A lysine just a few residues from the N terminus lends its positive charge to one end of this binding site, which continues across neighboring helices and loops. It belongs to the target, a transcription regulator TrmB N-terminal domain-containing protein, and the binder is an antibody Fv. The structures here are modeled and every verdict on binding is a prediction drawn from them, with nothing measured.

Target sequence: MKGKRIHVADTLISLGLGRPVARTLAYLNTVYEATSYELGTVTGLPQPEVSIVMRQLKEHDWINEREEKKQGKGRPYKIYTLKVGFKDIITQLENQQRNAVEEVQARIKRLKELGK

Starting design: VH: EVKLHQSGAELVNPGASVKISCKAPGYTKTRLIIEWVKQRPGHGLEWIGEINIYEGETNYNEKFKDKATFTADTSSNTAYMQLSSLTSDDSAVYYCAKSLTRYWGQGTTVTVSS VL: DIELTQSPSSMYASLGERVTITCKASQDIDGAVNWFQQKPGKSPKTLIYHFILLQDGVPSRFSGSGSGQDYSLIISSLEFEDMGIYYCLQGYYDTRTFGGGTKLELK

The two are predicted to dock like this:
Amino acid sequence: MKGKRIHVADTLISLGLGRPVARTLAYLNTVYEATSYELGTVTGLPQPEVSIVMRQLKEHDWINEREEKKQGKGRPYKIYTLKVGFKDIITQLENQQRNAVEEVQARIKRLKELGK
Amino acid sequence: EVKLHQSGAELVNPGASVKISCKAPGYTKTRLIIEWVKQRPGHGLEWIGEINIYEGETNYNEKFKDKATFTADTSSNTAYMQLSSLTSDDSAVYYCAKSLTRYWGQGTTVTVSS
Amino acid sequence: DIELTQSPSSMYASLGERVTITCKASQDIDGAVNWFQQKPGKSPKTLIYHFILLQDGVPSRFSGSGSGQDYSLIISSLEFEDMGIYYCLQGYYDTRTFGGGTKLELK
Repeated sequence: MKGKRIHVADTLISLGLGRPVARTLAYLNTVYEATSYELGTVTGLPQPEVSIVMRQLKEHDWINEREEKKQGKGRPYKIYTLKVGFKDIITQLENQQRNAVEEVQARIKRLKELGK
Repeated sequence: EVKLHQSGAELVNPGASVKISCKAPGYTKTRLIIEWVKQRPGHGLEWIGEINIYEGETNYNEKFKDKATFTADTSSNTAYMQLSSLTSDDSAVYYCAKSLTRYWGQGTTVTVSS
Repeated sequence: DIELTQSPSSMYASLGERVTITCKASQDIDGAVNWFQQKPGKSPKTLIYHFILLQDGVPSRFSGSGSGQDYSLIISSLEFEDMGIYYCLQGYYDTRTFGGGTKLELK
């Protein structure tokens, strides 16, 4: 039996997301918010890779980011939340897959016309 | 800090149904999964299942699929659990929780009269 | 159907003692373990989430460790307020599973 987060991540990968991004989204799907340290721990990613992943997610406009300072400890923490519903992310990925299939089919049709 | 607020204690007859509520803060409109947990005196904790408030998706522990029904009201950020065909084994404290049980409600005591 | 075997079921410890409570899963759970403390008549209080992460407001004498199937909650120096019942939870699989609990009492 596979864990729920693995099933979600595997499905996201099959829809075209990179593995680090898919694993991060799968975790964010289960929690309200997460720090960059938490994300690195859960996904097994070094902090620089976490930063790259979160930048990609922010470029998609799928996450919000804020900073928070705790109890006078030195560095602030970055905290991330999903900006959009997970169903909306899935719908966007489905549309991307549908468009890709349609584009391939159009290319095949053009090739068949050229072979005449 | 996130606070979950549950409805009050219930005293009910065997064979009846009861509906318990769990209200969560409405800080976002995108994602809120509420989980339900049962605790009988001296029996530890059992996970009943979960509902996504905004998308309506549910996931039930197989043990409770014929006992519990989850619903939600998105406008009030409230999750509901209905327990049916009550027996003395259903007498327990029921908790709601969120974020993989990181945050817990205060509990709702259900007592099924014998 | 994942079983969590929590050990011990009860224990006595002295103030200042290092206490270790263990939780063993029947399958690999990839660090998806939470630890809770429960006082009589109260809701569970989260101490540790995802096996190592300390919940805000929890004293630093609490820590978690583990990998694979084997996880531990550690109290580095027991204080009087630490008496209560401790539970682990696996959150890796579709059905969450709690350990049986550990009652911690002052010696």

Antibody residues are marked HC (heavy chain) or LC (light chain), and unmarked residues belong to the target. Numbering runs sequentially along each chain.

The first trial is LC G91N, at a CDR-L3 glycine with no steady target contact. The variant is a better predicted binder and becomes the working design. The asparagine hydrogen-bonds to Arg5 through both backbone and side chain, while HC Glu57 gains a salt bridge with Lys4. A polar partner for Arg5 probably helps anchor the target's N-terminal segment.

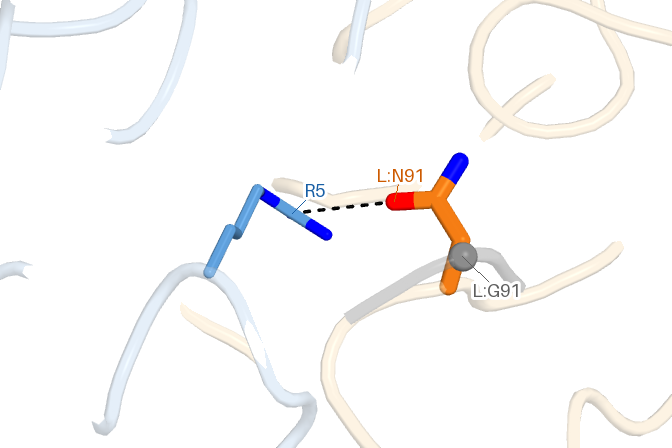
LC G91N beside Arg5, with the old residue in gray, the new one in orange and the target in blue. Throughout, dashed lines are the polar contacts of just the one model drawn; some don't hold up in repeat predictions, and the text doesn't count them.

Trial 2 pairs HC Y27M with LC D30Y. The tyrosine rests against Tyr32, and the aspartate grazes Arg23. The pair comes out behind in the prediction and is dropped. Methionine still reaches Tyr32, but the new tyrosine finds no stable partner, and packing on Arg5 and Lys2 disappears elsewhere. Either change could be responsible.

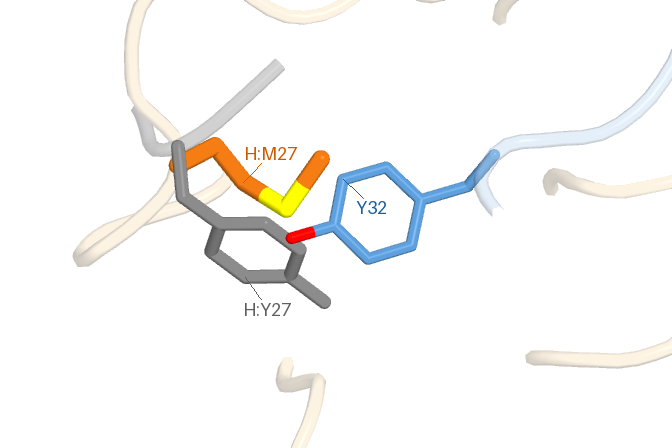
HC Y27M next to Tyr32.

Next come LC L53Y and LC D94H. The leucine lies against helix residues Tyr37, Glu38 and Thr41, and the aspartate hydrogen-bonds to the backbone of Met1 and Lys4. The combination is computed to be strongly unfavorable and is discarded. No reliable pose emerges, so crowding at the helix and lost N-terminal bonds are only guesses.

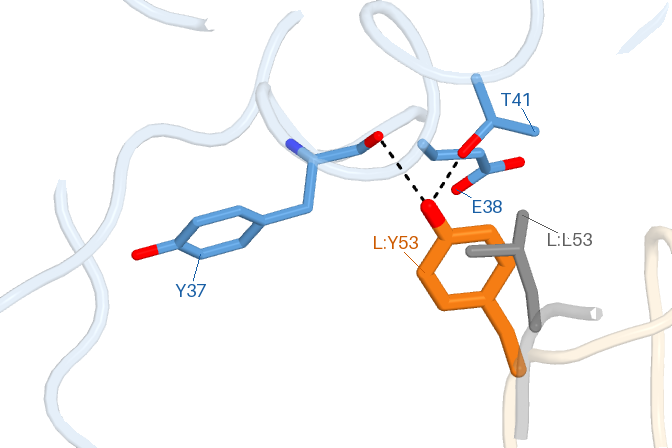
LC L53Y with Tyr37, Glu38 and Thr41.

Trial 4 combines HC L100H and LC Y92G. The CDR-H3 leucine touches Arg5, Thr30 and Val31, while the tyrosine contacts Lys2 and Ile6 and shares a backbone bond with Gly3. This is a poorer predicted binder, so both originals stay. Histidine hydrogen-bonds to Thr30 and glycine to the Arg5 backbone, but the tyrosine's packing and the bridge from HC Glu57 to Lys4 vanish. The new hydrogen bonds apparently cannot cover those losses.

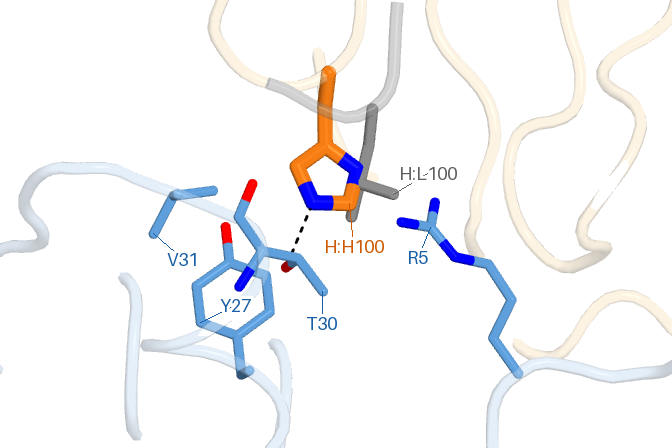
HC L100H among Arg5, Tyr27, Thr30 and Val31.

In trial 5, HC R31Q replaces a CDR-H1 arginine that hydrogen-bonds to Asn29, and HC E57D shortens the CDR-H2 acid paired with Lys4. Together they are predicted to be beneficial, and both are kept. Glutamine retains the packing on Asn29 and the bond to its backbone, and aspartate retains the salt bridge. With no contact gained, the cause is unclear, though shedding a positive charge may suit a site rich in lysine and arginine.

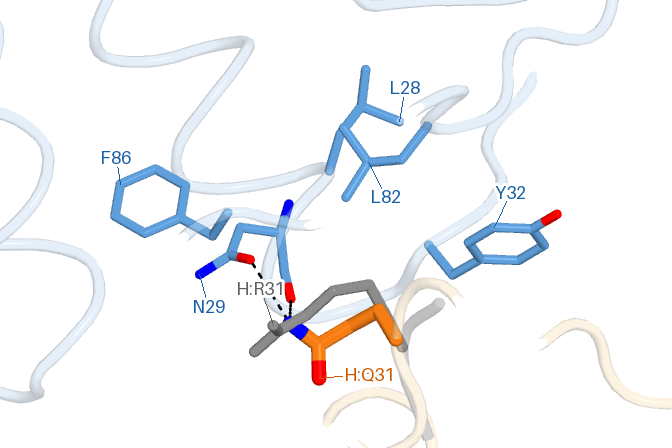
HC R31Q with Leu28, Asn29, Tyr32, Leu82 and Phe86.

Trial 6 makes HC S99D, at a CDR-H3 serine touching Val31, and LC Y92F, at the tyrosine over Lys2, Gly3 and Ile6. The result is predicted to be neutral, and neither is adopted. Aspartate adds packing on Tyr32 and a bond to its backbone, while phenylalanine holds Gly3 and Ile6 but releases Lys2. A salt bridge from HC Arg102 to Glu38 also goes, so gains and losses may cancel.

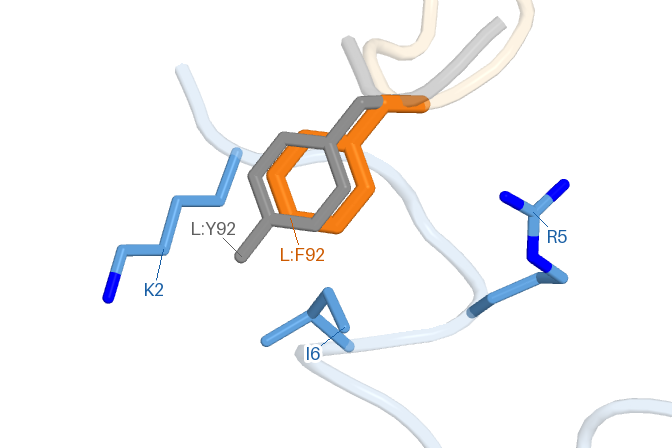
LC Y92F near Lys2, Arg5 and Ile6.

LC R96Y then replaces a CDR-L3 arginine that has no lasting contact with the target. It comes out ahead in the prediction and joins the working design. The tyrosine only brushes Arg5, so new packing explains little. Removing a positive charge near that target arginine is a plausible reason.

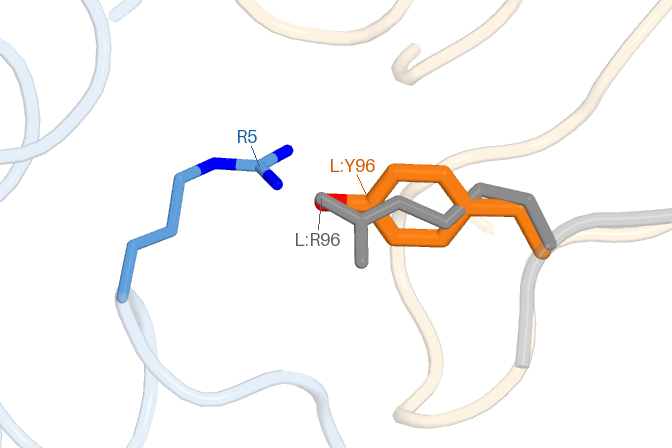
LC R96Y beside Arg5.

Trial 8, HC T101A, trims a CDR-H3 threonine that also lacks a steady target contact. The change is predicted to be deleterious, and threonine stays. Alanine makes no contact either, but the side-chain bond from LC Asn91 to Arg5 is lost. The threonine may help position the neighboring loops.

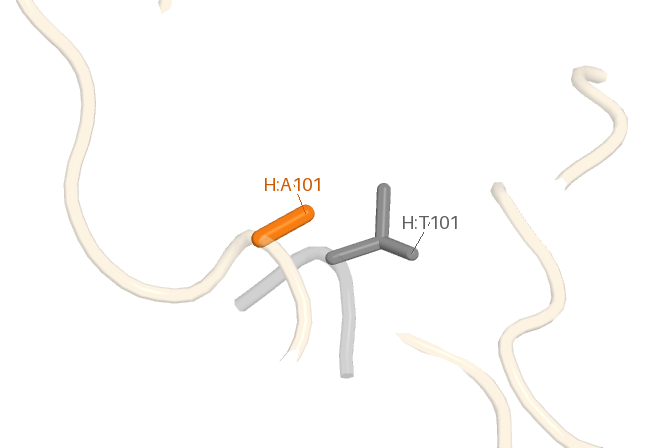
HC T101A, with no target residue close enough to draw.

Trial 9 joins HC Q31V to HC S99D. The glutamine hydrogen-bonds to Asn29, and the serine leans on Val31. The pair is computed to be favorable, and both changes carry forward. Valine nestles against Asn29, Thr30, Val31 and Leu82, and aspartate bonds to the Tyr32 backbone. A compact nonpolar side chain seems to suit this partly hydrophobic patch, although neither change is tested alone.

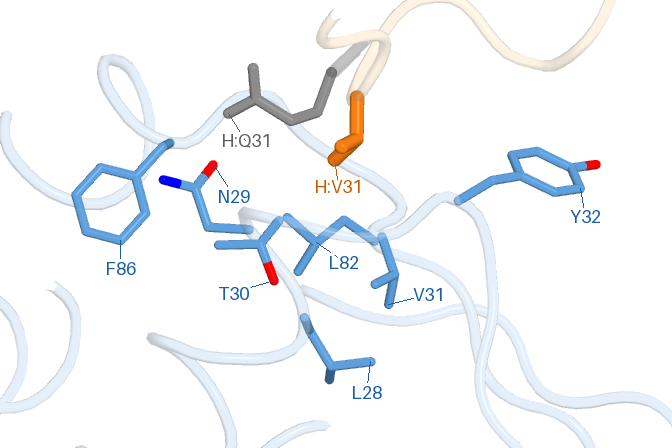
HC Q31V with the stretch from Leu28 to Tyr32, plus Leu82 and Phe86.

LC Y92W enlarges the tyrosine, which now lies on Gly3 and Ile6 and shares a backbone bond with Lys4. Predicted binding is about the same, so tyrosine remains. Tryptophan preserves those contacts and reaches Arg5, but LC Asn91 loses its backbone bond to that arginine, perhaps an even trade.

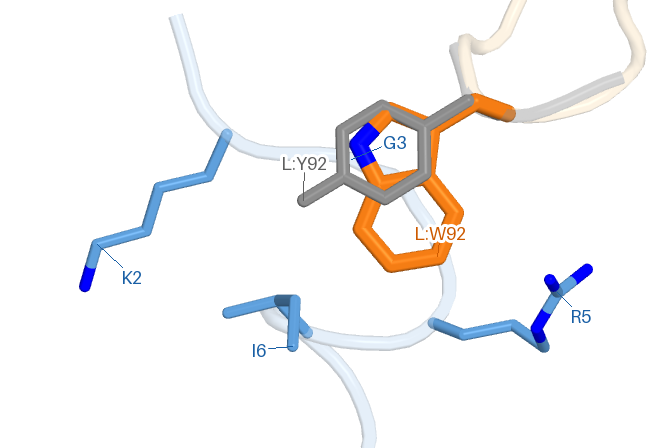
LC Y92W with Lys2, Gly3, Arg5 and Ile6.

Trial 11 is HC R102Y, at a CDR-H3 arginine in only glancing contact with Glu38. The variant is a far poorer predicted binder and is rejected. It has no dependable pose to explain why. The arginine forms a salt bridge with Glu38 in some other models, so its charge may matter, or it may support the loop's shape.

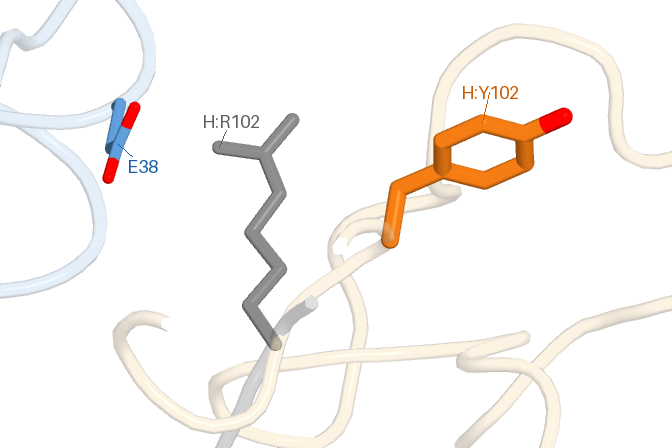
HC R102Y near Glu38, with the variant laid onto the earlier design's pose.

Trial 12 makes LC Y92T and LC Y96L. The first tyrosine engages Gly3, Lys4 and Ile6, while the second has no persistent partner. These changes are computed to be unfavorable and are left out. Neither new residue keeps a target contact, and hydrogen bonds to Arg5 and Lys87 fall away elsewhere. Losing the ring at LC 92 is a likely cause, in line with trial 4, but both trials include a second change.

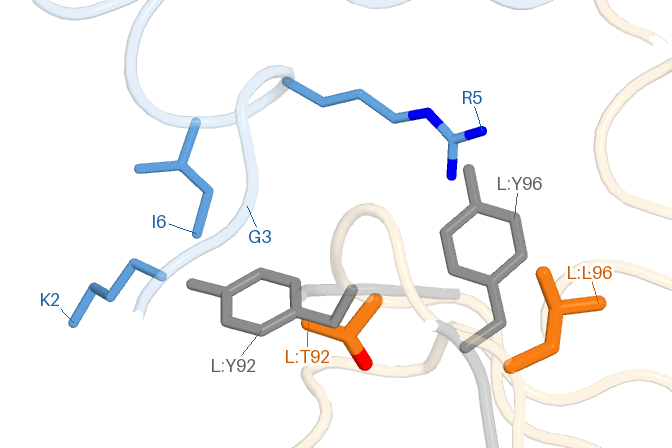
LC Y92T and LC Y96L with Lys2, Gly3, Arg5 and Ile6.

LC Y93G removes the adjacent ring, which covers Met1, Lys2 and Gly3. It comes out level in the prediction and is not kept. Glycine merely skims Lys4, but LC Gln27 and LC Tyr92 pick up contacts with the uncovered residues, which may compensate.

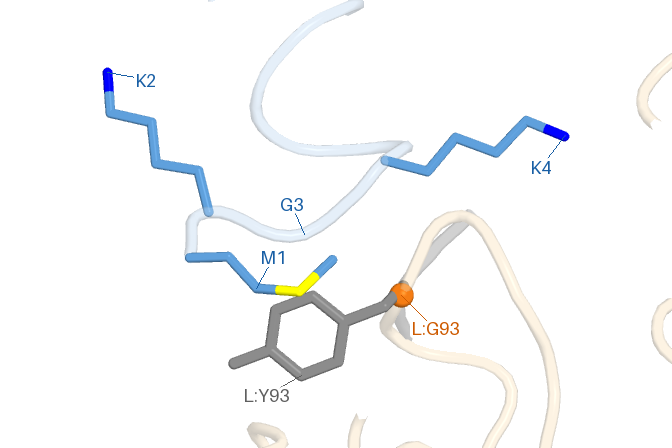
LC Y93G beside Met1, Lys2, Gly3 and Lys4.

Trial 14, LC D94Y, replaces an aspartate that now only grazes Lys4. The change is predicted to be neutral, leaving the working design as it is. Tyrosine rests on Lys4 and hydrogen-bonds to His7, and the contacts do not explain why this brings no gain.

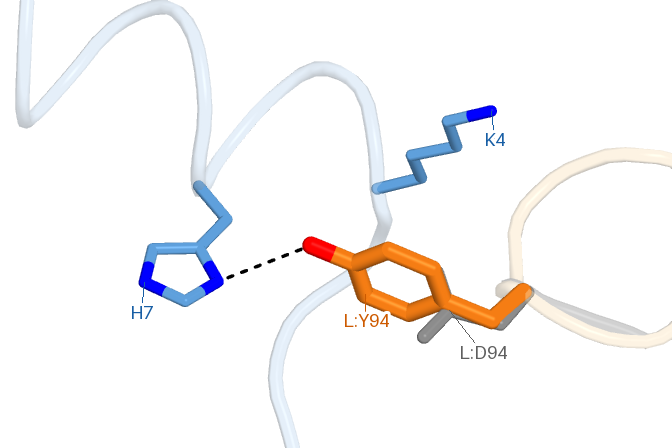
LC D94Y with Lys4 and His7.

HC T28S and LC D30P alter a threonine touching Tyr32 and an aspartate salt-bridged to Arg23. The variant is about as good a predicted binder, and neither change is retained. Both contacts disappear, which suggests that they contribute little, as is common for solvent-exposed interactions.

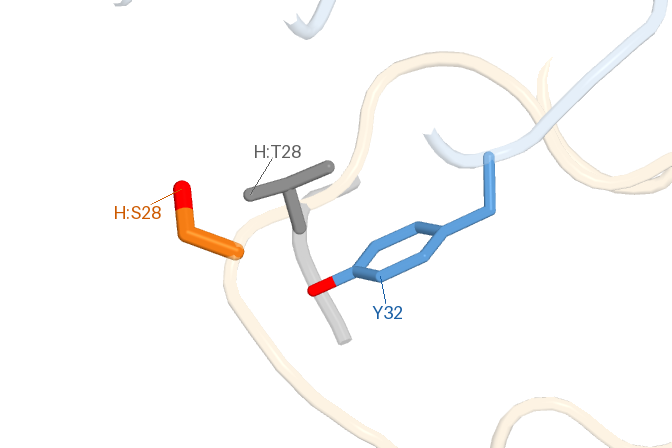
HC T28S near Tyr32.

Trial 16 is LC H50D, at a CDR-L2 histidine seated against Thr41 and Val42. It comes out far behind in the prediction, and histidine stays. Aspartate hydrogen-bonds to the target's Tyr27 but gives up the helix packing and puts a negative charge close to Glu38. Repulsion and lost packing probably both hurt, and the bridge from HC Glu50 to Lys4 breaks too.

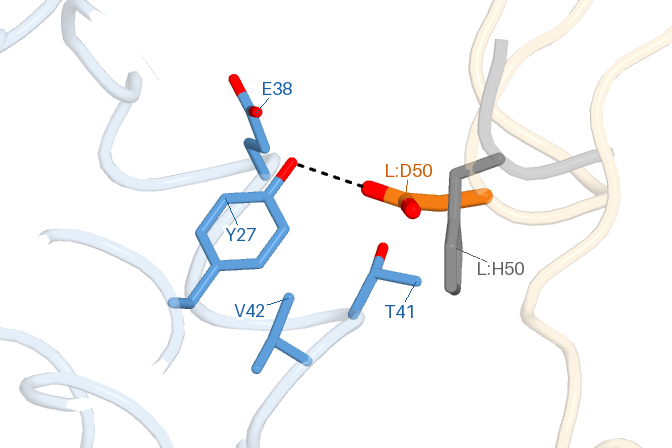
LC H50D among Tyr27, Glu38, Thr41 and Val42.

The best design overall is the one from trial 9, a far better predicted binder than the start. It carries HC R31V, E57D and S99D, together with LC G91N and R96Y.

Final design: VH: EVKLHQSGAELVNPGASVKISCKAPGYTKTVLIIEWVKQRPGHGLEWIGEINIYEGDTNYNEKFKDKATFTADTSSNTAYMQLSSLTSDDSAVYYCAKDLTRYWGQGTTVTVSS VL: DIELTQSPSSMYASLGERVTITCKASQDIDGAVNWFQQKPGKSPKTLIYHFILLQDGVPSRFSGSGSGQDYSLIISSLEFEDMGIYYCLQNYYDTYTFGGGTKLELK

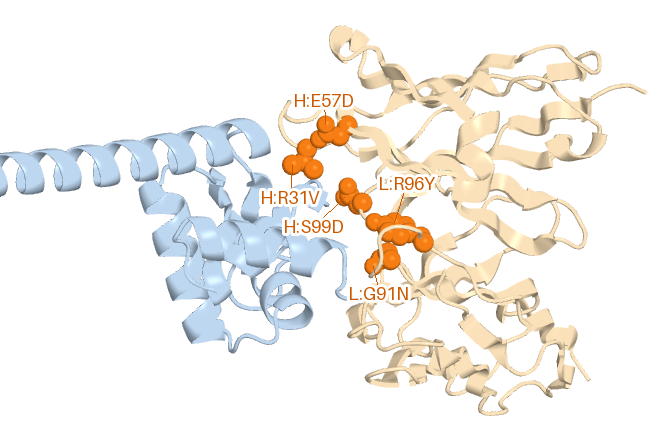
The whole final complex, with the target in pale blue, the binder in pale orange and side chains that differ from the start as orange spheres.

At the target's basic N terminus, the predictions favor asparagine at LC 91 to hydrogen-bond with Arg5, tyrosine over arginine at LC 96, and probably an aromatic ring at LC 92 to cover Ile6. Acids in CDR-H2 complement the lysines, with HC Glu50 meeting Lys4, and HC Glu55 and Asp57 meeting Lys87 in the final model. Along Asn29 to Tyr32, the favored combination is nonpolar packing from HC Val31 and Leu100, with HC Asp99 accepting a backbone hydrogen bond.

Around the helix bearing Glu38, the predictions favor keeping LC His50, HC Arg102 and, less certainly, LC Leu53, with HC Thr101 as a likely support. They argue against an acid at LC 50 and against assuming that a residue with little contact is free to change. LC 93 tolerates losing its ring, and HC 28 also appears forgiving, while extra bulk at LC 92 or LC 94 adds contacts without improving predicted binding.